# Redesigning an antibody interface for ycf53

The target was the uncharacterized protein ycf53 from Cyanidium caldarium: MNRIRFISLILNLDSCDSNIQEYSRLAYVHDLNKLMDENFVSLLLIILKLAKNSKRLQPTYHNVYLFNLLKSYALSEIDGYVLGHFSRGFVNTLMHYKNAQYETLESLLSANNFFEANKFTQQILLELAGEQSKQRNWMYFTDVHSINHQSVSDLNHLWELYSQGNFGFSIQKRIWISVNKNWKKFWKKIGWINSNSKWLKYPGEFMWAVNAPPGHLPLFNQLRGVYVLEFIFDYYL

The starting binder was an antibody Fv: VH: QVQLVQSGAEVKKPGASVKVSCETSGYTFTSYGISWVRQAPGHGLEWMGWISAYNGDTNYAQKLQGRVTMTTDTSTSTAYMELRSLRSDDTAVYYCARDEWFGEDAFDIWGQGTLVTVSS VL: DIQMTQSPSSVSASVGDRVTITCRASQGISSWLAWFQHKPGKAPKLLIYAASSLQSGVPSRFSGSGSGTDFTLTISSLQPEDFATYYCQQANSYPLTFGQGTRLEIK

Co-folded model of the target and the binder:
């Protein structure tokens, strides 16, 4: 990979393939360390700030990953100043999410802290479902109807972007449909039950890393019924 | 106030069965699981298994597979543990405990215990 | 199955003493360990979960630490009501398993 290709990927300008998802999952990461010096990192951060201000930049699997990588190389006062324009989080800044909780969720996801991101996702969903769900500390099946559609979409988008398309309710929905909406086959395929069809022990037997089965996260407690998750799949995605 | 109240002590002969009840109150029964834990005299605590009060899913300790059955009755908010083919080393105090599959905690609320004595 | 080994098997201590009980898992359990207090004729009582989180209503003199395989329960200033047997329990994977217990006696 050369520096021009890197700029193209981070700005989502690369059109050499029709399948953009292939770029986010591949070996280009190993070559990036060879491109990085202080001047190039500073240049890329300035370009990102300008692209943000023009409102033409959209978050993708590639530029989310590349932005996190750039942060690890940023060493100068100029880098600190430019990074300050993304202090709410890269995706939150570009998408203008208004809910402050999504800033916290993005921070957890960007740090690959999937365990805390999962717990915080449950807290967000409870708050979106209303005061009774929040006080109860779980969502009763009728409470799901109170959740704002855009809020679920934004939540799912963060999970997709920071997992390179491996996690999120949308990924779970796709898998659920692929098994003809059979719940037990779904749970096994996303790794919530083992080969003996027994539930895994929370939290230690679940996988808190991007290499978990597709659709593994976020978790949703199915031992209180499938209605809430089914409603999310059918009506919010 | 969350409470788990167990059935009274029992004396059994080898080869018999025992069924211990655990009546719950003060919370939504179907929203939690119930674990069963026993303690033989002079020994530590031993986890026996778990049941979901919502759908009846179970997970039993392998050494008890085939001898233990856990059930629930949602109309009475009561969990049951049945241990069959009793042996003298099944003499123990049997506890039920509230268990949340999706929580980080261990067993937060316990029943008072039920002594089961198995003697010939 | 994950074996849990506690040390010591028993301890005699005076009121006001600092008491330390250790627990070792046969394999890594991250931080998924609980501590229970068990008094004769009573149900076990949860003290600590997730290695270091204090259960609601438990006095602050109780604390837990550790991760991986080595864990510690500490009572910073022993009180008369703290006489009990203490158990660690791994909550990482099924089957859930307990340590053999540590008996705490006054004197």
């Amino acid at each position: 990979m050369n520096r021009i290709r890197f700029i193209s990927l981070i700005l989502n300008l690369d059109s050499c393939d029709s399948n953009i998802q292939e770029y986010s999952r591949l070996a280009y990461v190993h070559d990036l360390n060879k491109l990085m010096d202080e001047n190039f990192v500073s240049l890329l951060l300035i370009i990102l700030k300008l692209a943000k201000n023009s409102k033409r930049l959209q978050p993708t699997y590639h530029n989310v990953y590349l932005f996190n990588l750039l942060k690890s190389y940023a060493l100068s006062e100029i880098d600190g100043y430019v990074l300050g324009h993304f202090s709410r989080g890269f995706v939150n800044t570009l998408m203008h999410y208004k809910n402050a909780q999504y800033e916290t969720l993005e921070s957890l996801l960007s740090a690959n802290n999937f365990f805390e991101a999962n717990k915080f996702t449950q807290q967000i969903l409870l708050e979106l479902a209303g005061e009774q769900s929040k006080q109860r500390n779980w969502m009763y099946f009728t409470d799901v109807h109170s959740i704002n559609h855009q809020s679920v979409s934004d939540l799912n988008h963060l999970w997709e972007l920071y997992s390179q398309g491996n996690f999120g309710f949308s990924i779970q929905k796709r898998i659920w449909i692929s098994v003809n909406k059979n719940w037990k086959k779904f749970w096994k395929k996303i790794g919530w039950i083992n080969s003996n069809s027994k539930w895994l022990k929370y939290p230690g037997e679940f996988m808190w890393a991007v290499n978990a089965p597709p659709g593994h996260l976020p978790l949703f407690n199915q031992l209180r019924g499938v209605y809430v998750l089914e409603f999310i799949f059918d009506y919010y995605l | 106030q969350v409470q788990l109240v167990q059935s009274g002590a029992e004396v059994k002969k080898p080869g018999a069965s025992v069924k211990v009840s655990c009546e719950t109150s003060g919370y939504t029964f179907t929203s939690y699981g119930i674990s069963w834990v026993r303690q033989a005299p002079g020994h530590g605590l031993e986890w026996m298994g778990w049941i979901s009060a919502y759908n009846g899913d179970t997970n039993y300790a392998q050494k008890l597979q085939g001898r233990v059955t856990m059930t629930t009755d949602t109309s009475t908010s009561t969990a049951y543990m049945e241990l069959r083919s009793l042996r003298s080393d099944d003499t123990a105090v049997y506890y039920c405990a509230r268990d949340e599959w999706f929580g980080e905690d261990a067993f937060d609320i316990w029943g008072q215990g039920t002594l089961v004595t198995v003697s010939s | 199955d994950i074996q849990m080994t506690q040390s010591p098997s028993s301890v005699s201590a005076s009121v006001g003493d600092r008491v330390t009980i250790t627990c070792r898992a046969s394999q890594g359990i991250s931080s998924w360990l609980a501590w229970f207090q068990h008094k004769p004729g009573k149900a076990p009582k949860l003290l600590i979960y997730a290695a270091s989180s204090l259960q609601s209503g438990v006095p602050s003199r109780f604390s837990g630490s550790g991760s991986g395989t080595d864990f510690t329960l500490t009572i910073s200033s022993l009180q008369p009501e703290d006489f009990a047997t203490y158990y660690c329990q791994q909550a990482n994977s099924y089957p859930l398993t307990f340590g053999q217990g540590t008996r705490l006696e006054i004197k």

The site consisted mostly of target loops, with hydrophobic Trp199, Tyr202, Phe206 and Leu223 among charged Lys201, Glu205 and Arg224. A target helix contributed Phe115 and Lys119. Residues are numbered sequentially along each chain, not by an antibody scheme.

All structures and binding changes described here were predicted by computation, not observed experimentally.

## Trial 1

Predicted affinity (heavy-chain p.Ser31Glu and p.Phe102Tyr): a probable decline from the running best, which remained the starting design.

In CDR-H1, Glu31 added a hydrogen bond to target Trp138. In CDR-H3, Tyr102 packed against target Phe220 and hydrogen-bonded to its backbone, but lost phenylalanine's contacts with target Gln122 and Tyr202. The new polar bonds may not have repaid the lost packing, although neither replacement was tested alone.

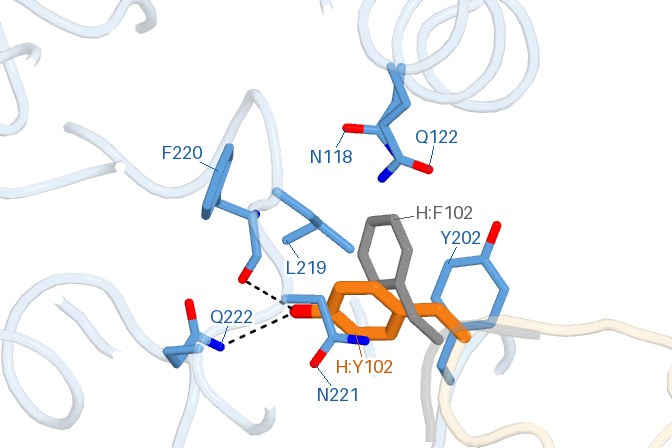
Heavy-chain p.Phe102Tyr, with the old side chain gray, the new one orange, and target residues including Tyr202 and Phe220 blue. The close-ups each come from a single predicted structure, whose polar contacts are dashed; the text goes by what most predictions agree on, which may be fewer bonds.

## Trial 2

Here is what heavy-chain p.Asn55Phe and light-chain p.Ser93Arg did: they raised predicted affinity, and both were carried forward.

In CDR-H2, Asn55 had only grazed target Leu223, whereas Phe55 packed against both it and target Trp187. In CDR-L3, Arg93 lay against target Glu205, as serine had. Burial of the hydrophobic patch plausibly helped, but so might a positive charge near the glutamate.

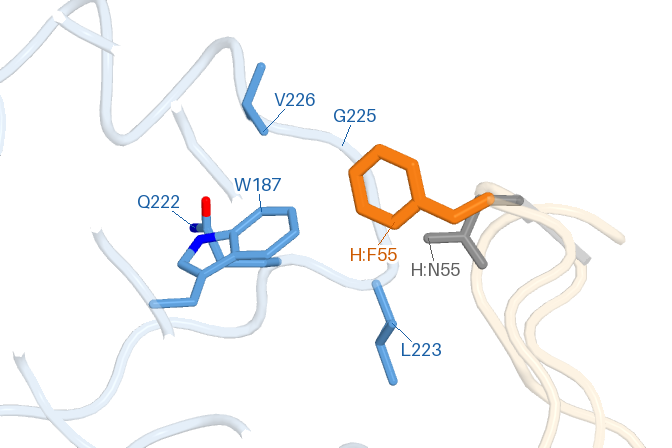
Heavy-chain p.Asn55Phe beside target Trp187 and Leu223.

## Trial 3

Light-chain p.Ala50Lys, compared with the running best, produced roughly equivalent modelled binding and was not kept.

Ala50 in CDR-L2 had made no stable contact. Lysine brought a like charge near target Lys119, which lost its salt bridge to heavy-chain Glu104. A new bridge between heavy-chain Asp105 and target Lys201 may have compensated.

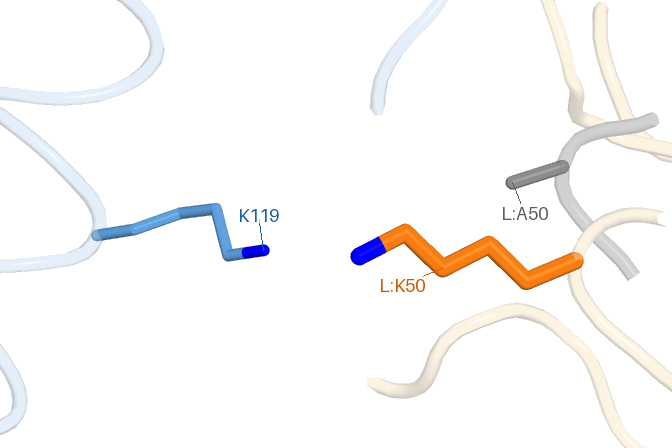
Light-chain p.Ala50Lys near target Lys119.

## Trial 4

The combination of heavy-chain p.Asp105Ser, p.Ala106Asp and p.Ile109Tyr was predicted to be a wash, and the running best stood.

None of these CDR-H3 positions had consistently touched the target. Afterward only Asp106 did, forming a salt bridge with target Lys201. Any benefit was apparently small or offset by the accompanying replacements.

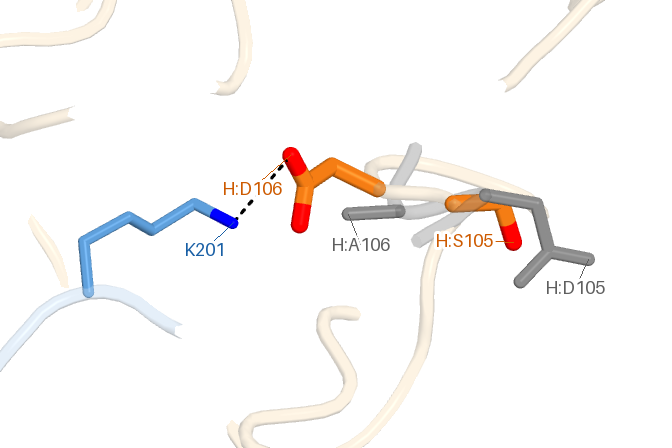
Heavy-chain p.Ala106Asp and p.Asp105Ser with target Lys201.

## Trial 5

The variant with heavy-chain p.Gly33Ala and p.Phe55Asn and light-chain p.Ala91Asp showed a loss in computed affinity and was dropped.

Heavy-chain position 33 made no lasting contact either way, and light-chain Asp91 turned a glancing contact with target Lys201 into a salt bridge. Heavy-chain Asn55, however, gave up the packing against target Trp187 and Leu223. This suggested, without isolating it, a contribution from the phenyl ring.

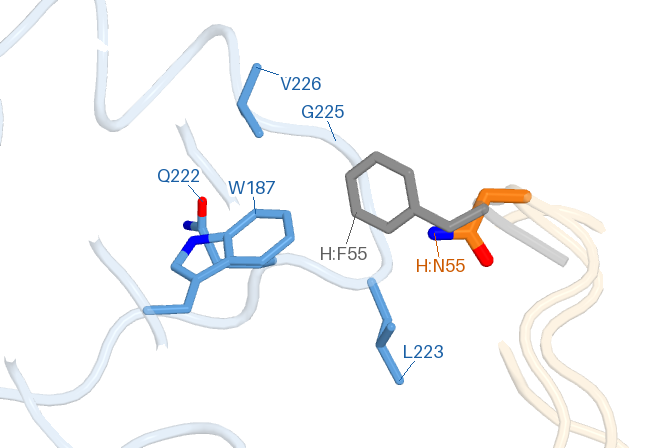
Heavy-chain p.Phe55Asn beside target Trp187 and Leu223.

## Trial 6

After light-chain p.Tyr94Trp, predicted affinity was lower, so tyrosine stayed.

This CDR-L3 tryptophan preserved the contacts with target Lys201 and Glu205 and added a hydrogen bond to the target Trp199 backbone. Elsewhere, heavy-chain Asp57 exchanged its hydrogen bond to target Trp199 for a salt bridge with target Lys198, and packing at target Trp138 and Phe220 was lost. The larger ring may have unsettled the wider interface.

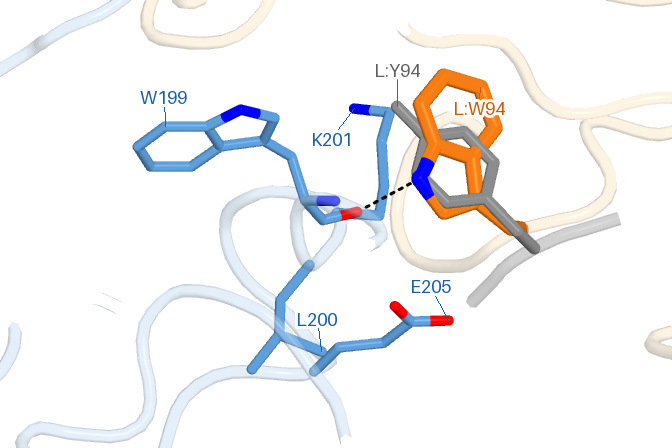
Light-chain p.Tyr94Trp with target Trp199, Lys201 and Glu205.

## Trial 7

Predicted affinity (heavy-chain p.Phe102Ile and p.Gly103Ser): an improvement over the running best. Both replacements were adopted.

Heavy-chain Ile102 retained target Tyr202 and Asn221, released Gln122, Leu219 and Phe220, and reached Phe206. Heavy-chain Ser103, like glycine, merely brushed the target. An aliphatic side chain may have fitted this pocket better, or replacing glycine may have steadied the loop.

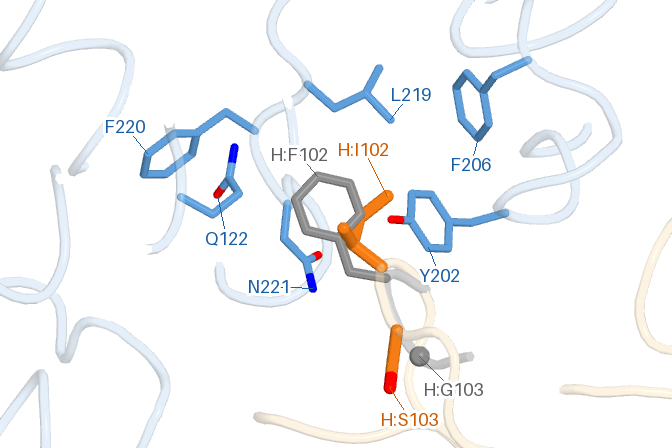
Heavy-chain p.Phe102Ile and p.Gly103Ser with target Tyr202, Phe206 and Asn221.

## Trial 8

Together, heavy-chain p.Ile102Leu and p.Asp105Asn and light-chain p.Ala91Tyr and p.Arg93Lys left predicted affinity essentially unchanged. The set was not retained.

Heavy-chain Leu102 added packing against target Leu219 and Phe220, while position 105 still lacked a steady partner. Light-chain Tyr91 kept alanine's backbone hydrogen bond to target Lys201, but light-chain Lys93 lacked the salt bridge that arginine had by now formed with target Glu205. These effects may have been small or mutually cancelling.

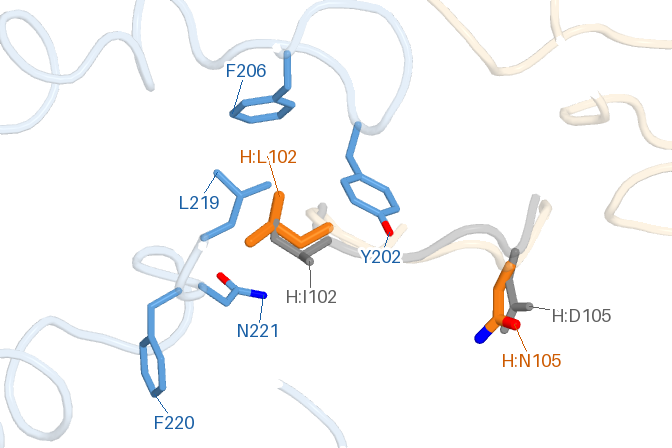
Heavy-chain p.Ile102Leu and p.Asp105Asn with target Tyr202, Leu219 and Phe220.

## Trial 9

The variant with heavy-chain p.Ile102Phe and p.Ser103Gly and light-chain p.Ala91Asp lost computed affinity and was set aside.

The heavy-chain reversions undid Trial 7, removing position 102's contact with target Phe206. Light-chain Asp91 formed a salt bridge to target Lys201 in place of a backbone hydrogen bond. The reversions could have explained the loss, so the aspartate's own effect remained unknown.

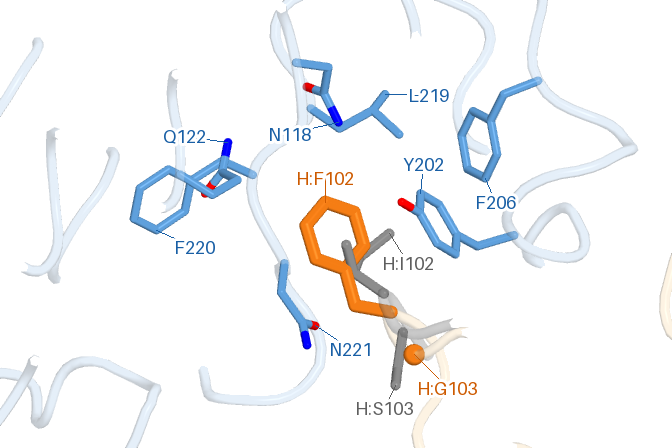
Heavy-chain p.Ile102Phe and p.Ser103Gly with target Gln122, Tyr202 and Phe206.

## Trial 10

Heavy-chain p.Ile102Leu with light-chain p.Arg93Lys was likely a wash, according to the prediction, leaving the running best in place.

The leucine again reached target Leu219 and Phe220, while the lysine touched target Glu205 without arginine's salt bridge. As in Trial 8, this exchange brought no evident advantage.

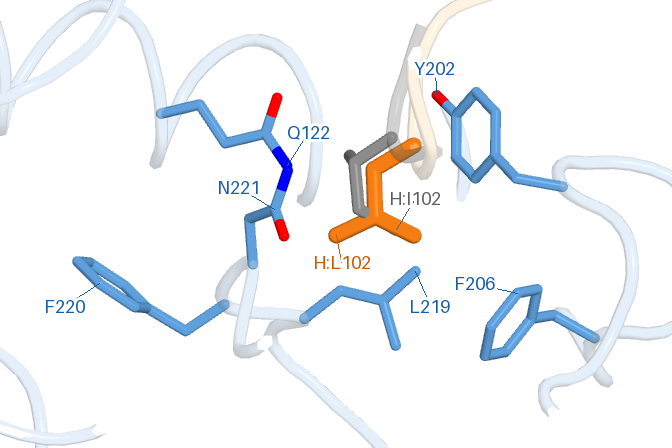
Heavy-chain p.Ile102Leu with target Gln122, Leu219 and Phe220.

## Trial 11

Heavy-chain p.Ile102Leu alone, assessed against the target, gave no appreciable change in predicted affinity and was not adopted.

Leucine kept isoleucine's partners and added target Leu219 and Phe220, while heavy-chain Glu104 lost packing against target Lys119. The pocket appeared to accept either isomer. By comparison, light-chain p.Arg93Lys in Trial 10 also seemed neutral.

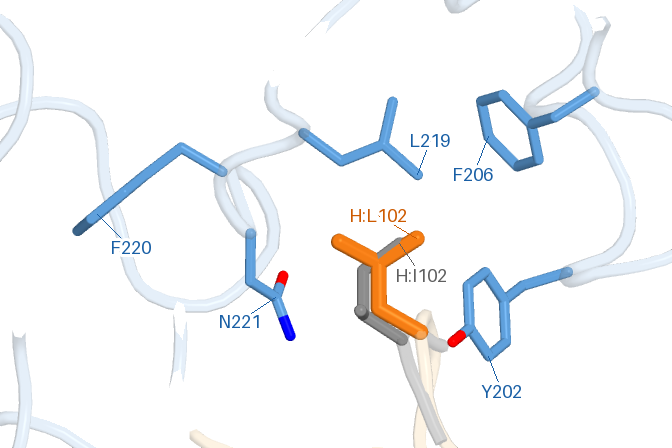
Heavy-chain p.Ile102Leu among target Tyr202, Phe206, Leu219 and Phe220.

## Trial 12

After heavy-chain p.Trp50Met, modelled affinity was lower, and tryptophan was retained.

Trp50 in CDR-H2 had rested against target Trp199 and Leu223, but methionine held neither. Heavy-chain Tyr54 and Asp57 also lost packing against that patch. The broad, rigid indole probably both covered the target and supported its own loop.

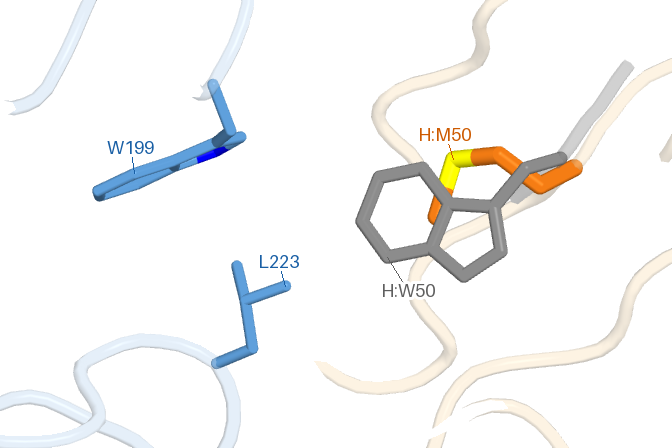
Heavy-chain p.Trp50Met with target Trp199 and Leu223.

## Trial 13

Predicted affinity (heavy-chain p.Ile102Leu and p.Ala106Asp, light-chain p.Arg93Lys): a slight improvement over the running best. All three were carried forward.

The leucine and lysine made the same contacts as in Trial 10. That variant differed only in lacking heavy-chain Asp106, so the aspartate's salt bridge to target Lys201 plausibly supplied the gain. The same bridge had yielded no net benefit in Trial 4, suggesting a modest, context-dependent contribution.

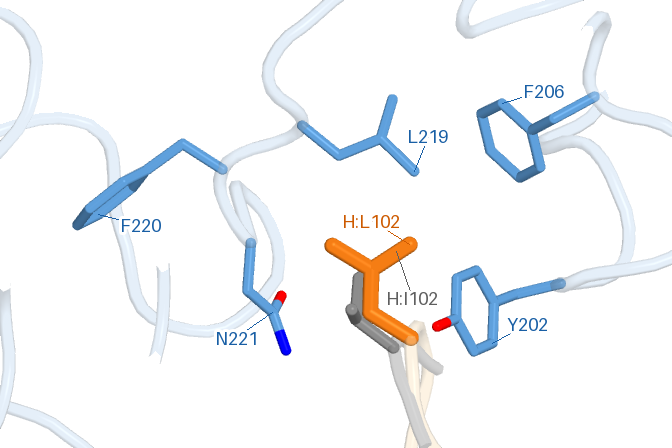
Heavy-chain p.Ile102Leu with target Phe206, Leu219 and Asn221.

## Trial 14

Here is what light-chain p.Trp32Met did: it kept predicted affinity about the same, and the running best stood.

In CDR-L1, methionine maintained tryptophan's contact with target Pro203 but lost target Phe115. New contacts from light-chain Asn92 and Lys93 to target Gly204 may have made up the difference.

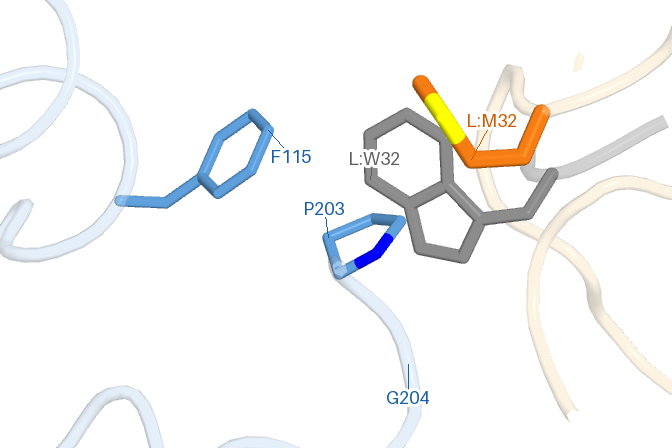
Light-chain p.Trp32Met with target Phe115, Pro203 and Gly204.

## The resulting design

The overall best came from Trial 13 and was predicted to bind far better than the start. It carried heavy-chain p.Asn55Phe, p.Phe102Leu, p.Gly103Ser and p.Ala106Asp, and light-chain p.Ser93Lys.

Final sequence: VH: QVQLVQSGAEVKKPGASVKVSCETSGYTFTSYGISWVRQAPGHGLEWMGWISAYFGDTNYAQKLQGRVTMTTDTSTSTAYMELRSLRSDDTAVYYCARDEWLSEDDFDIWGQGTLVTVSS VL: DIQMTQSPSSVSASVGDRVTITCRASQGISSWLAWFQHKPGKAPKLLIYAASSLQSGVPSRFSGSGSGTDFTLTISSLQPEDFATYYCQQANKYPLTFGQGTRLEIK

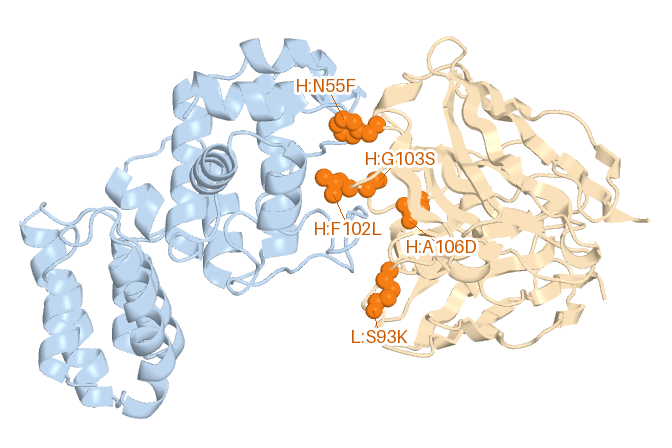
The final complex, with the target pale blue, the binder pale orange, and side chains differing from the start as orange spheres.

## What the target wants from a binder

The predictions favored aromatic side chains at heavy-chain 50 and 55, covering target Trp187, Trp199 and Leu223. They also favored isoleucine or leucine at heavy-chain 102, against target Tyr202 and Phe206, together with heavy-chain Ser103. Heavy-chain Asp106 offered a small possible benefit opposite target Lys201, and light-chain 93 accepted arginine or lysine. Heavy-chain Tyr54, Glu100, Trp101 and Glu104 supplied further packing and salt bridges but were never varied.

The predictions disfavored methionine at heavy-chain 50 and tryptophan at light-chain 94. Aromatics at heavy-chain 102 and aspartate at light-chain 91 warranted caution, although they were compared only in combinations. Overall, well-fitted hydrophobic packing appeared a better guide to predicted affinity than an added hydrogen bond or salt bridge.